How do you grip a surface that is partly oily and partly charged? Aromatic and aliphatic side chains favor a cover that keeps water out, while carboxylates pay for any water they lose unless a polar partner replaces it. Our target, an archaeal homeodomain phBC6A51-type domain-containing protein, presents both kinds of chemistry side by side.

Here is the target: MEPKDEVNKVEEWIEENPLARVLLEKSGLDKGVLKTLLLYYWSEDVTFEGLAQRLDLKKPGAWKRWRKGLDTIIQSFYTIELAVYSGILDAETAKLLAEDLQDYVELTEEEGDLEAIRDRLEKRMVELKGQGF

And here is our starting design, an 84-residue minibinder: MAEYFARNLELIRLEHAFGEADDAELSRLIKRFFRVGRRVYALKRRVEREGTGREEYEAALAEWDSLYEQILALAKEIAEELAQ

Modelled complex:
């Protein structure tokens, strides 16, 4: 696949995926950082030099953007763990989060009852928008 | 699947440590590791929910374990080269 086609595929996924847009908006990632991560991880052959080419950046700049994205993901894991361990996040809320994560994995791998999974996630998006989360 | 999450975090940290080396083989193995790991997780849930797919799950798990070992071995080799 040509580098330009890879960039277009990532941009289309971000723009045409309502769940992705809601999660991005509520996350600690910005669109540029998310694009960087997807370009890097969606192709086995993309190195940081290749990533820089796709982003029209110098290699250190591409690496720094990628690292910012990974740092954000790692910090988010620890933030959730701390919230659960401290009791700020109760067991039922933690269970619902775990179920959402399982649904995301099954949707991505096209396993399980995809229509039921999409229905649950769509209802979740409506609730998140209605509650301001 | 506590081991699943521990390995994923370990390998994310490994990418942090070796990212500047920009080693193409290490990068490719880690990306494949994450992809196979997602499949392992999904298949495990299918086995638990439906009682089917155990052979597919065990094959994916074996590939995932093999990738883990290959990644650790390559990272050690790269670290030794950088120390020269």
């Amino acid at each position: 696949m040509e580098p330009k086609d890879e960039v277009n595929k990532v941009e289309e996924w971000i723009e045409e995926n309502p769940l992705a847009r809601v999660l991005l908006e509520k996350s600690g990632l910005d669109k540029g950082v998310l694009k960087t991560l997807l370009l890097y991880y969606w192709s086995e052959d993309v190195t940081f030099e290749g990533l820089a080419q796709r982003l029209d950046l110098k290699k250190p700049g591409a690496w720094k953007r990628w690292r910012k994205g990974l740092d954000t993901i790692i910090q988010s894991f620890y933030t959730i763990e701390l919230a659960v361990y401290s009791g700020i996040l109760d067991a039922e809320t933690a269970k619902l989060l775990a179920e959402d994560l399982q649904d995301y994995v099954e949707l991505t791998e096209e396993e399980g009852d995809l229509e039921a999974i999409r229905d649950r996630l769509e209802k979740r998006m409506v609730e998140l928008k209605g509650q301001g989360f | 699947m506590a081991e699943y999450f521990a390995r994923n975090l370990e390998l994310i940290r490994l990418e942090h440590a070796f990212g500047e080396a920009d080693d193409a083989e290490l990068s490719r193995l880690i990306k494949r590791f994450f992809r196979v790991g997602r499949r392992v997780y999904a298949l495990k849930r299918r086995v638990e929910r439906e009682g089917t797919g155990r052979e597919e799950y065990e094959a994916a798990l074996a590939e995932w374990d093999s990738l883990y070992e290959q990644i650790l071995a390559l990272a050690k080799e790269i670290a030794e080269e950088l120390a020269q």

The binder meets the target with its first two helices and the loop between them. None of these binders has been made or tested, and all structures and binding effects are predictions. Every mutation is in the binder, and we compare each mutant with the best design so far, which we call the reference.

## Mutant 1: positions 38 and 39

We set p.Arg38Glu/p.Arg39Asp against the reference, and its predicted binding is far inferior. These arginines on helix 2 form salt bridges with the target's Glu109 and Glu111, respectively. The mutant has no reliable placement, plausibly because acids now face acids, though we cannot divide the blame between the mutations.

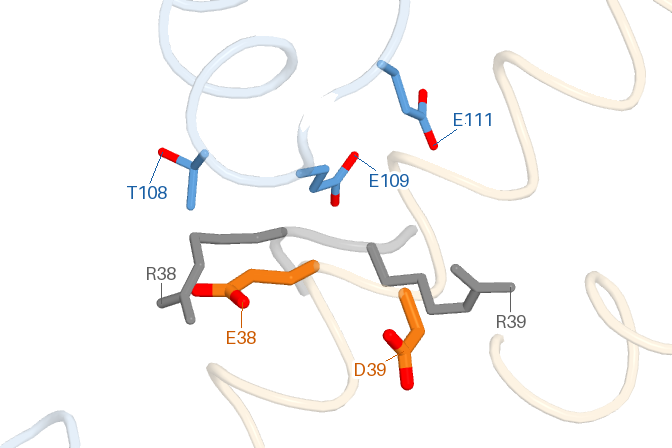
Here is p.Arg38Glu/p.Arg39Asp near target Glu109 and Glu111, with old side chains gray, new ones orange and target residues blue. The close-ups each come from a single predicted structure, whose polar contacts are dashed; some don't hold up in repeat predictions, and the text doesn't count them.

## Mutant 2: position 31

With p.Lys31Gly, the modelled interaction is severely undermined. Lys31, on helix 2, hydrogen-bonds to the backbone of target Tyr40, Ser43 and Val46, and lies against target Tyr40, Tyr41 and Glu44. Glycine offers neither an ammonium group nor a carbon chain, and no dependable complex emerges.

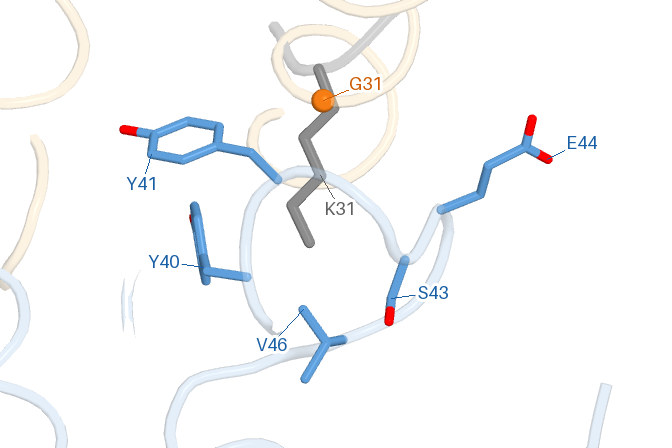
We see p.Lys31Gly with target Tyr40, Tyr41, Ser43, Glu44 and Val46.

## Mutant 3: positions 31 and 49

The p.Lys31Tyr/p.Arg49Glu mutant shows greatly reduced predicted binding, and its position on the target is uncertain. Tyrosine has bulk, but its hydroxyl is probably a poor substitute for an ammonium group among backbone carbonyls. The binder's Arg49 has no steady target contact, although reversing its charge could also contribute.

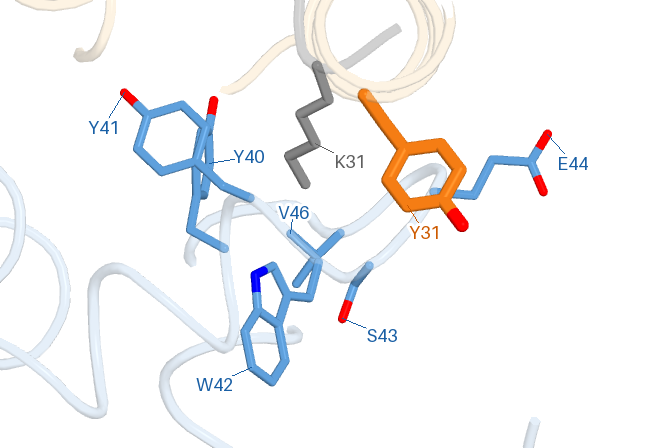
This view shows p.Lys31Tyr with target Tyr40, Tyr41, Ser43, Glu44 and Val46.

## Mutant 4: position 31

Compared with the reference, p.Lys31Phe is predicted to be a much weaker binder. A phenyl ring cannot donate the lysine's hydrogen bonds, and again the binder finds no settled position. Together, the replacements at 31 suggest that this spot needs a slender, charged donor, and that filling space is not enough.

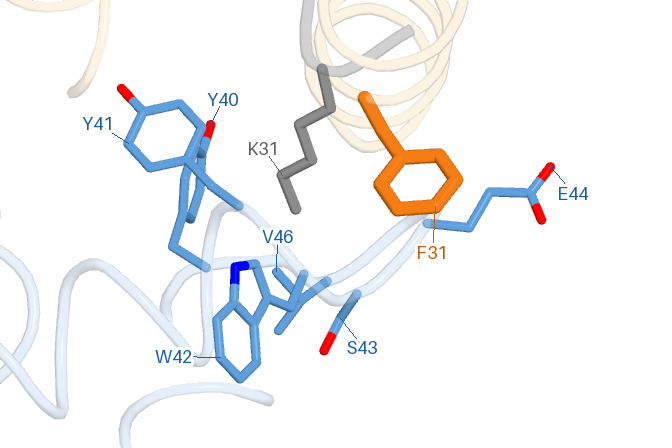
Here p.Lys31Phe appears with target Tyr40, Tyr41, Ser43, Glu44 and Val46.

## Mutant 5: position 28

With p.Arg28Glu, the computed association seems to deteriorate sharply. Arg28, early in helix 2, merely rests against target Glu44, yet the mutant yields no trustworthy arrangement. A likely cause is repulsion from the acidic loop carrying target Glu44 and Asp45. Charge can apparently matter even without a salt bridge.

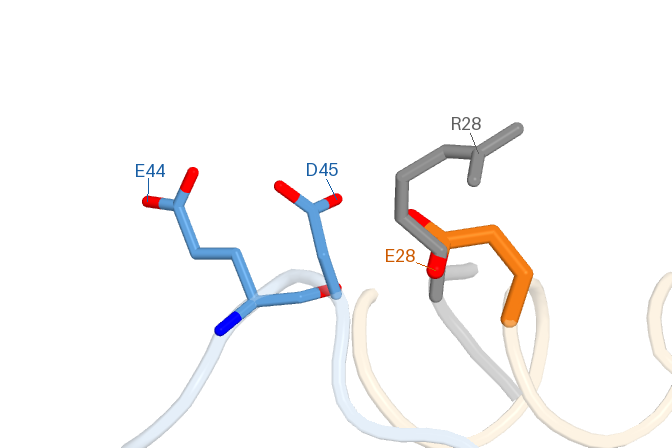
We see p.Arg28Glu beside target Glu44 and Asp45.

## Mutant 6: position 42

The p.Ala42Asp mutant probably binds far less strongly, the prediction says. Ala42, on helix 2, tucks its methyl group against target Glu109 and Glu111. Aspartate would crowd another negative charge into that space, which may be why no convincing complex forms.

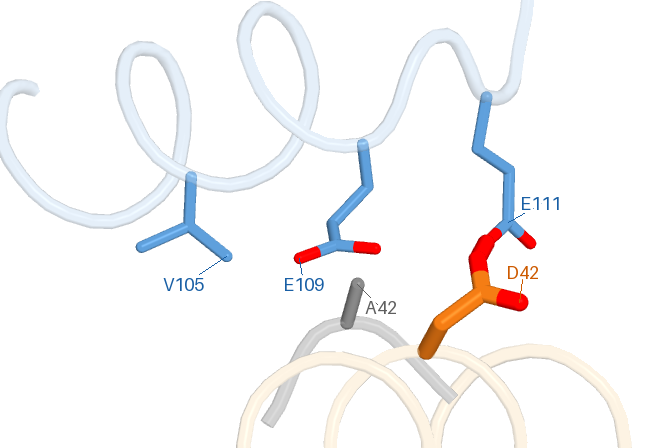
This is p.Ala42Asp with target Val105, Glu109 and Glu111.

## Mutant 7: positions 39 and 49

Set against the reference, p.Arg39Ile/p.Arg49Met has far inferior predicted binding, with no clear docking position. Isoleucine cannot keep Arg39's salt bridge to target Glu111, while Arg49 has no steady contact to lose. No acid is added here, so simply withdrawing positive charge may be costly.

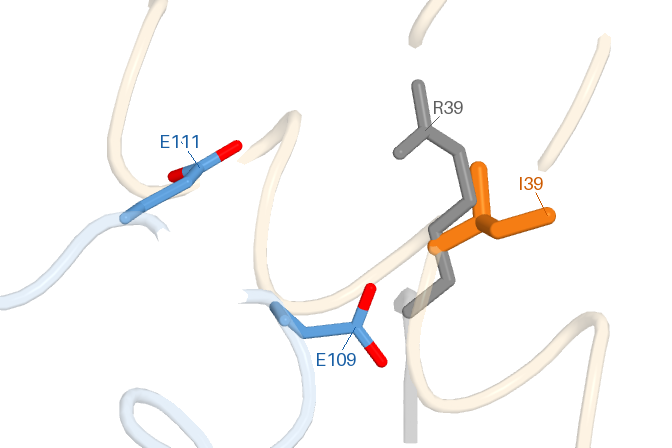
Here is p.Arg39Ile near target Glu109 and Glu111.

## Mutant 8: positions 15 and 20

With p.Glu15Trp/p.Glu20Trp, the predicted interaction is undermined. On helix 1, Glu15 hydrogen-bonds to target Tyr41 and lies against that ring and Trp66, while Glu20 touches target Trp63. Tryptophans might look suited to such aromatic company, but the mutant's placement is unreliable. Their bulk may simply not fit.

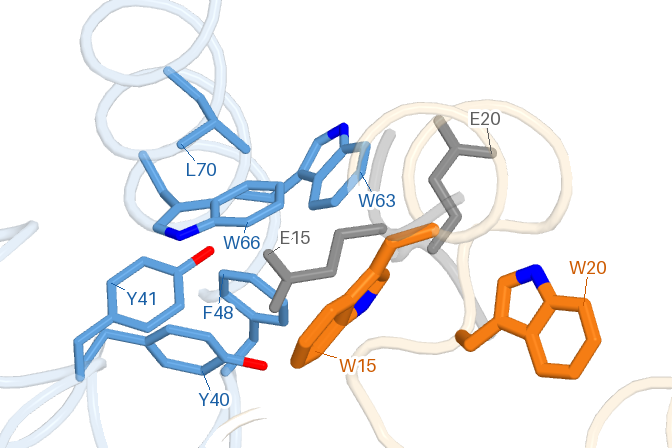
We see p.Glu15Trp/p.Glu20Trp among target Tyr41, Trp63 and Trp66.

## Mutant 9: position 19

The p.Gly19Ser mutant shows improved predicted binding. Gly19, late in helix 1, only grazes target Phe48 and Trp63. Serine nestles against target Phe48 and Trp66 and hydrogen-bonds to Trp63, so a small polar group seems to fill a gap among the rings. An unfavorable approach between binder Asp22 and target Glu49 also disappears. This mutant becomes the reference.

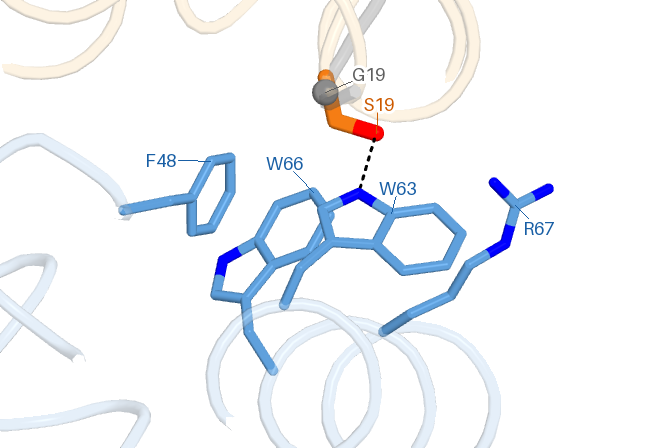
This view shows p.Gly19Ser with target Phe48, Trp63 and Trp66.

## Mutant 10: position 5

Compared with the new reference, p.Phe5Val is predicted to be about an equally effective binder. Phe5, near the start of helix 1, leans on target Phe77, which valine hardly reaches. Binder Phe34 also loses touch with target Tyr41. These contacts appear dispensable here, but with nothing gained, Phe5 stays.

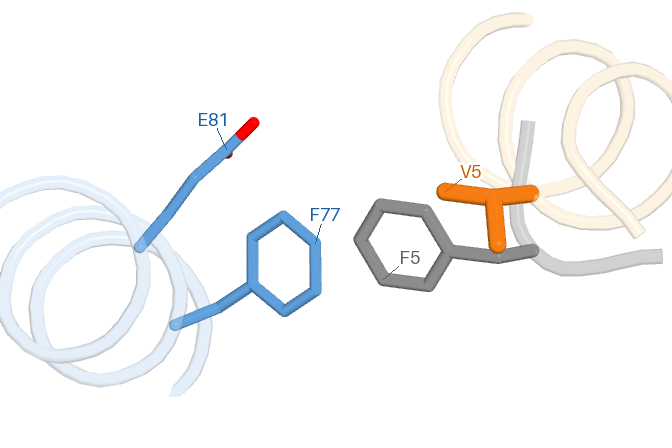
Here is p.Phe5Val beside target Phe77 and Glu81.

## Mutant 11: positions 15 and 27

With p.Glu15Tyr/p.Ser27Tyr, the modelled association seems to deteriorate drastically. In the reference, Glu15 hydrogen-bonds to target Tyr41, and Ser27, on helix 2, to target Tyr40. Two large rings may overcrowd this corner, but without a credible structure we cannot say which matters more.

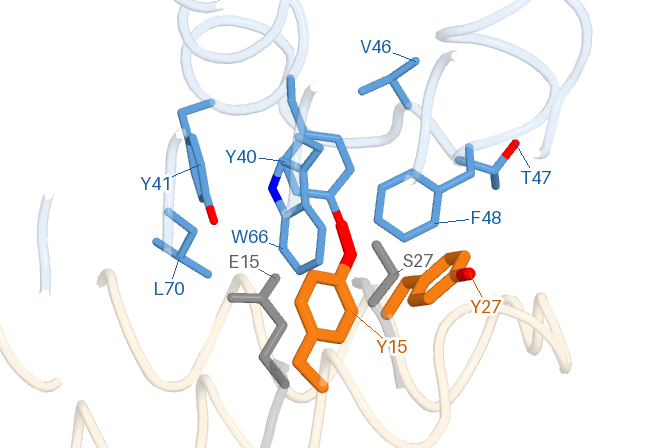
We see p.Glu15Tyr/p.Ser27Tyr with target Tyr40, Tyr41, Phe48 and Trp66.

## Mutant 12: position 46

By prediction, p.Arg46Glu probably binds much less strongly, and its docking is left unresolved. Arg46, far along helix 2, forms a salt bridge with target Glu111. Glutamate presumably turns that attraction into repulsion, and this time a single mutation is responsible.

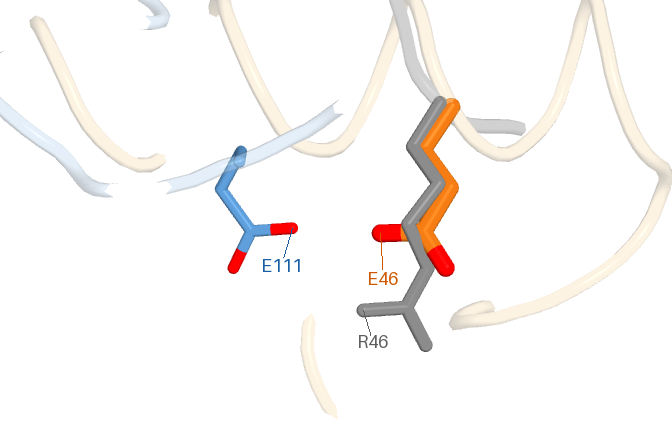
Here p.Arg46Glu is laid onto the earlier design's pose, near target Glu111.

## Mutant 13: positions 9 and 20

We compare p.Leu9Gln/p.Glu20Asp with the reference and find its computed binding far inferior. Leu9, on helix 1, now rests on target Tyr78, and Glu20 on target Trp63. Glutamine brings a polar amide to an oily patch, and aspartate shortens the reach. Either could explain why no stable placement is found.

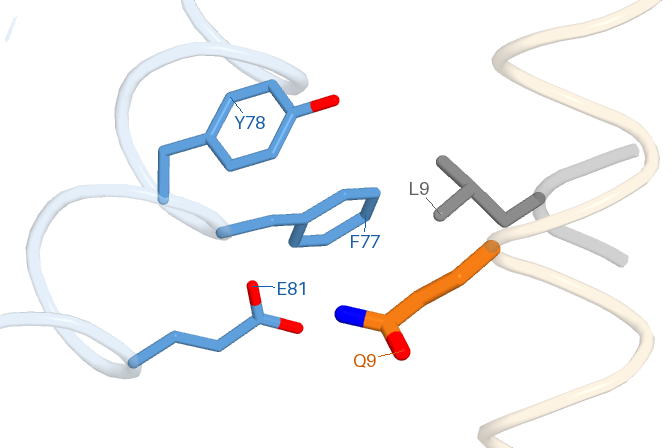
This is p.Leu9Gln near target Phe77, Tyr78 and Glu81.

## Mutant 14: position 15

With p.Glu15Leu, the predicted interaction is undermined. Leucine still lies against target Tyr41 and Trp66, but it cannot hydrogen-bond to the tyrosine. The bond from binder Ser27 to target Tyr40 goes too. Despite its aromatic surroundings, this position seems to need more than a hydrophobic fit.

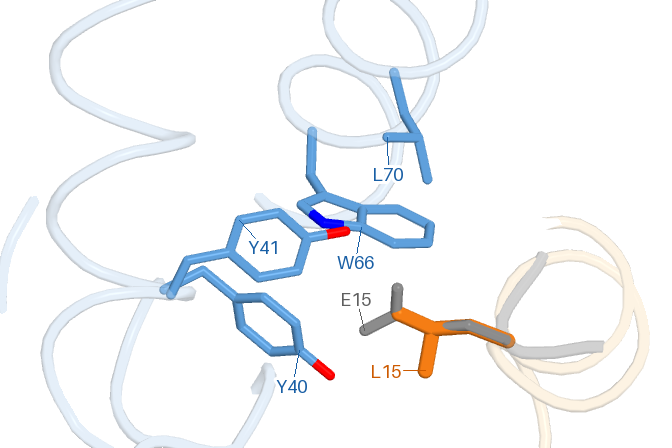
We see p.Glu15Leu with target Tyr40, Tyr41 and Trp66.

## Mutant 15: positions 22 and 41

The p.Asp22Met/p.Tyr41Phe mutant shows greatly reduced predicted binding. Asp22, in the binder's loop, forms a salt bridge with target Lys59 and hydrogen-bonds to the backbone of target Phe48. Methionine gives up both and only brushes Phe48, with which binder Ser19 also loses contact. On helix 2, Phe41 keeps the tyrosine's contact with target Gln102 and Val105 but lacks its hydrogen bond to Gln102. The loop loses more, so it is the likelier cause.

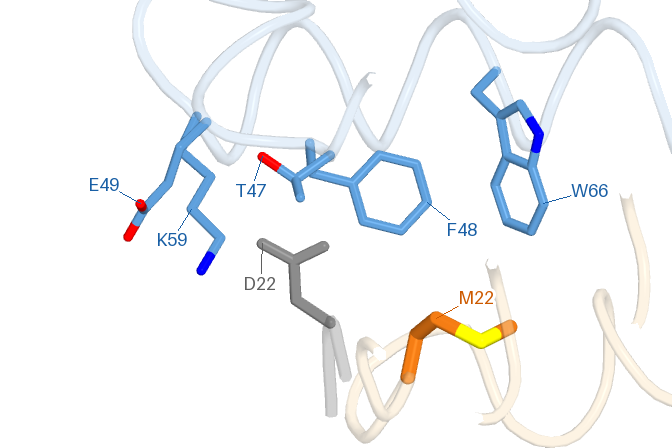
Here is p.Asp22Met near target Phe48, Glu49 and Lys59.

## Mutant 16: positions 9 and 16

Relative to the reference, p.Leu9Phe/p.His16Tyr is predicted to be a stronger binder. Where leucine meets target Tyr78, Phe9 spreads across Ile74, Phe77 and Tyr78. Further along helix 1, His16 touches target Leu70 and hydrogen-bonds to Asp71, whereas Tyr16 lies along Arg67, Leu70, Asp71 and Ile74. Broader coverage of this target helix probably outweighs the loss of binder Arg13's hydrogen bond to Tyr78. We carry both mutations forward, without knowing their separate shares.

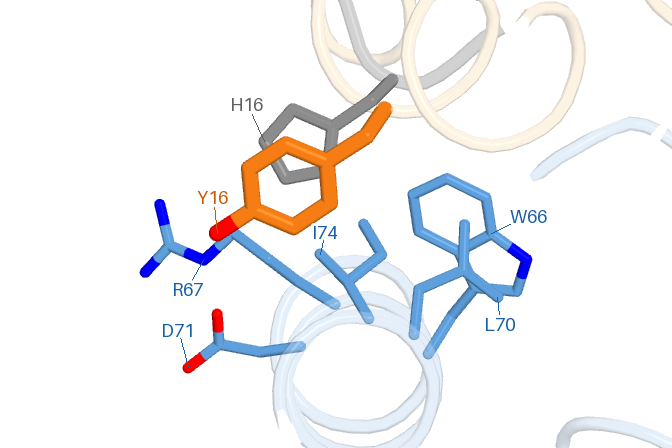
This view shows p.His16Tyr with target Arg67, Leu70, Asp71 and Ile74.

## Mutant 17: positions 12 and 41

With p.Ile12Leu/p.Tyr41Leu, the predicted association seems to improve. Leu12, on helix 1, keeps isoleucine's contacts with target Leu70 and Ile74 and also reaches Ile73. The binder's Tyr41 no longer hydrogen-bonds to target Gln102 in this reference, and leucine preserves its contact with Gln102 and Val105. Nearby, binder Ala42 and Arg45 settle against target Glu106, and Arg45 against Gln102. Both helices may be seating more snugly, and the pair enters the reference together.

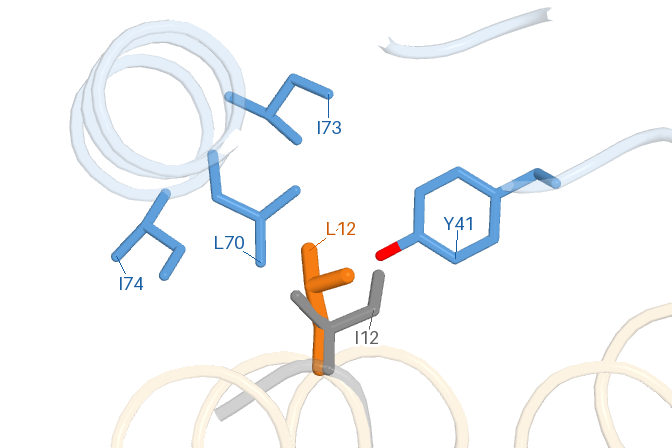
We see p.Ile12Leu with target Leu70, Ile73 and Ile74.

## Mutant 18: positions 15 and 16

The p.Glu15His/p.Tyr16Leu mutant probably binds less strongly, according to the prediction. His15 keeps glutamate's contacts and adds a hydrogen bond to target Tyr40. Leu16, however, touches only target Arg67, giving up Leu70, Ile74 and the hydrogen bond that Tyr16 makes to Asp71 in this reference. That retreat is the likelier cause, though neither mutation is tried alone. The reference stands.

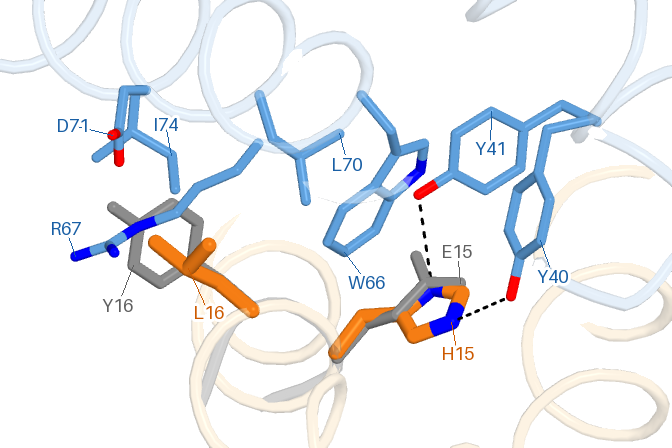
Here is p.Glu15His/p.Tyr16Leu among target Tyr40, Tyr41, Arg67, Leu70, Asp71 and Ile74.

## What this target wants

The best design overall is mutant 17, which carries p.Leu9Phe/p.Ile12Leu/p.His16Tyr/p.Gly19Ser/p.Tyr41Leu. Its interface is confidently modelled, and its predicted binding is far better than that of the starting design.

Here is its sequence: MAEYFARNFELLRLEYAFSEADDAELSRLIKRFFRVGRRVLALKRRVEREGTGREEYEAALAEWDSLYEQILALAKEIAEELAQ

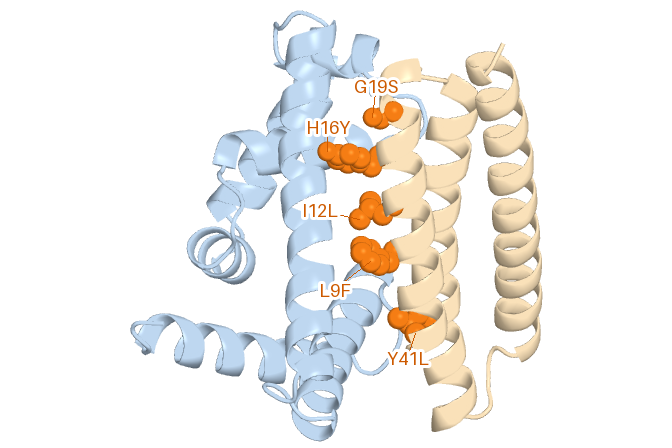
The whole final complex shows the target in pale blue, the binder in pale orange, and side chains that differ from the start as orange spheres.

Along helix 1, the predictions favor broad coverage of the target's surface from Leu70 to Tyr78, with aromatic rings at binder positions 9 and 16 and leucine at 12. Position 5 tolerates something smaller. Among the target's rings, they favor hydrogen-bonding side chains of modest size: Glu15 for target Tyr41, Ser19 for Trp63 and Ser27 for Tyr40. In the loop, they favor Asp22 facing target Lys59.

Along helix 2, they favor Lys31 for the target's backbone carbonyls, and arginines at 28, 38, 39 and 46 facing target Glu44, Glu109 and Glu111. Among these charges, a small neutral residue suits position 42, and leucine serves at 41 against target Val105.

What the predictions warn against is putting acids on this face of helix 2, stripping away its positive charge, replacing Lys31, forcing large rings in around position 15, or trading the polar contacts at 15 and 22 for purely hydrophobic ones.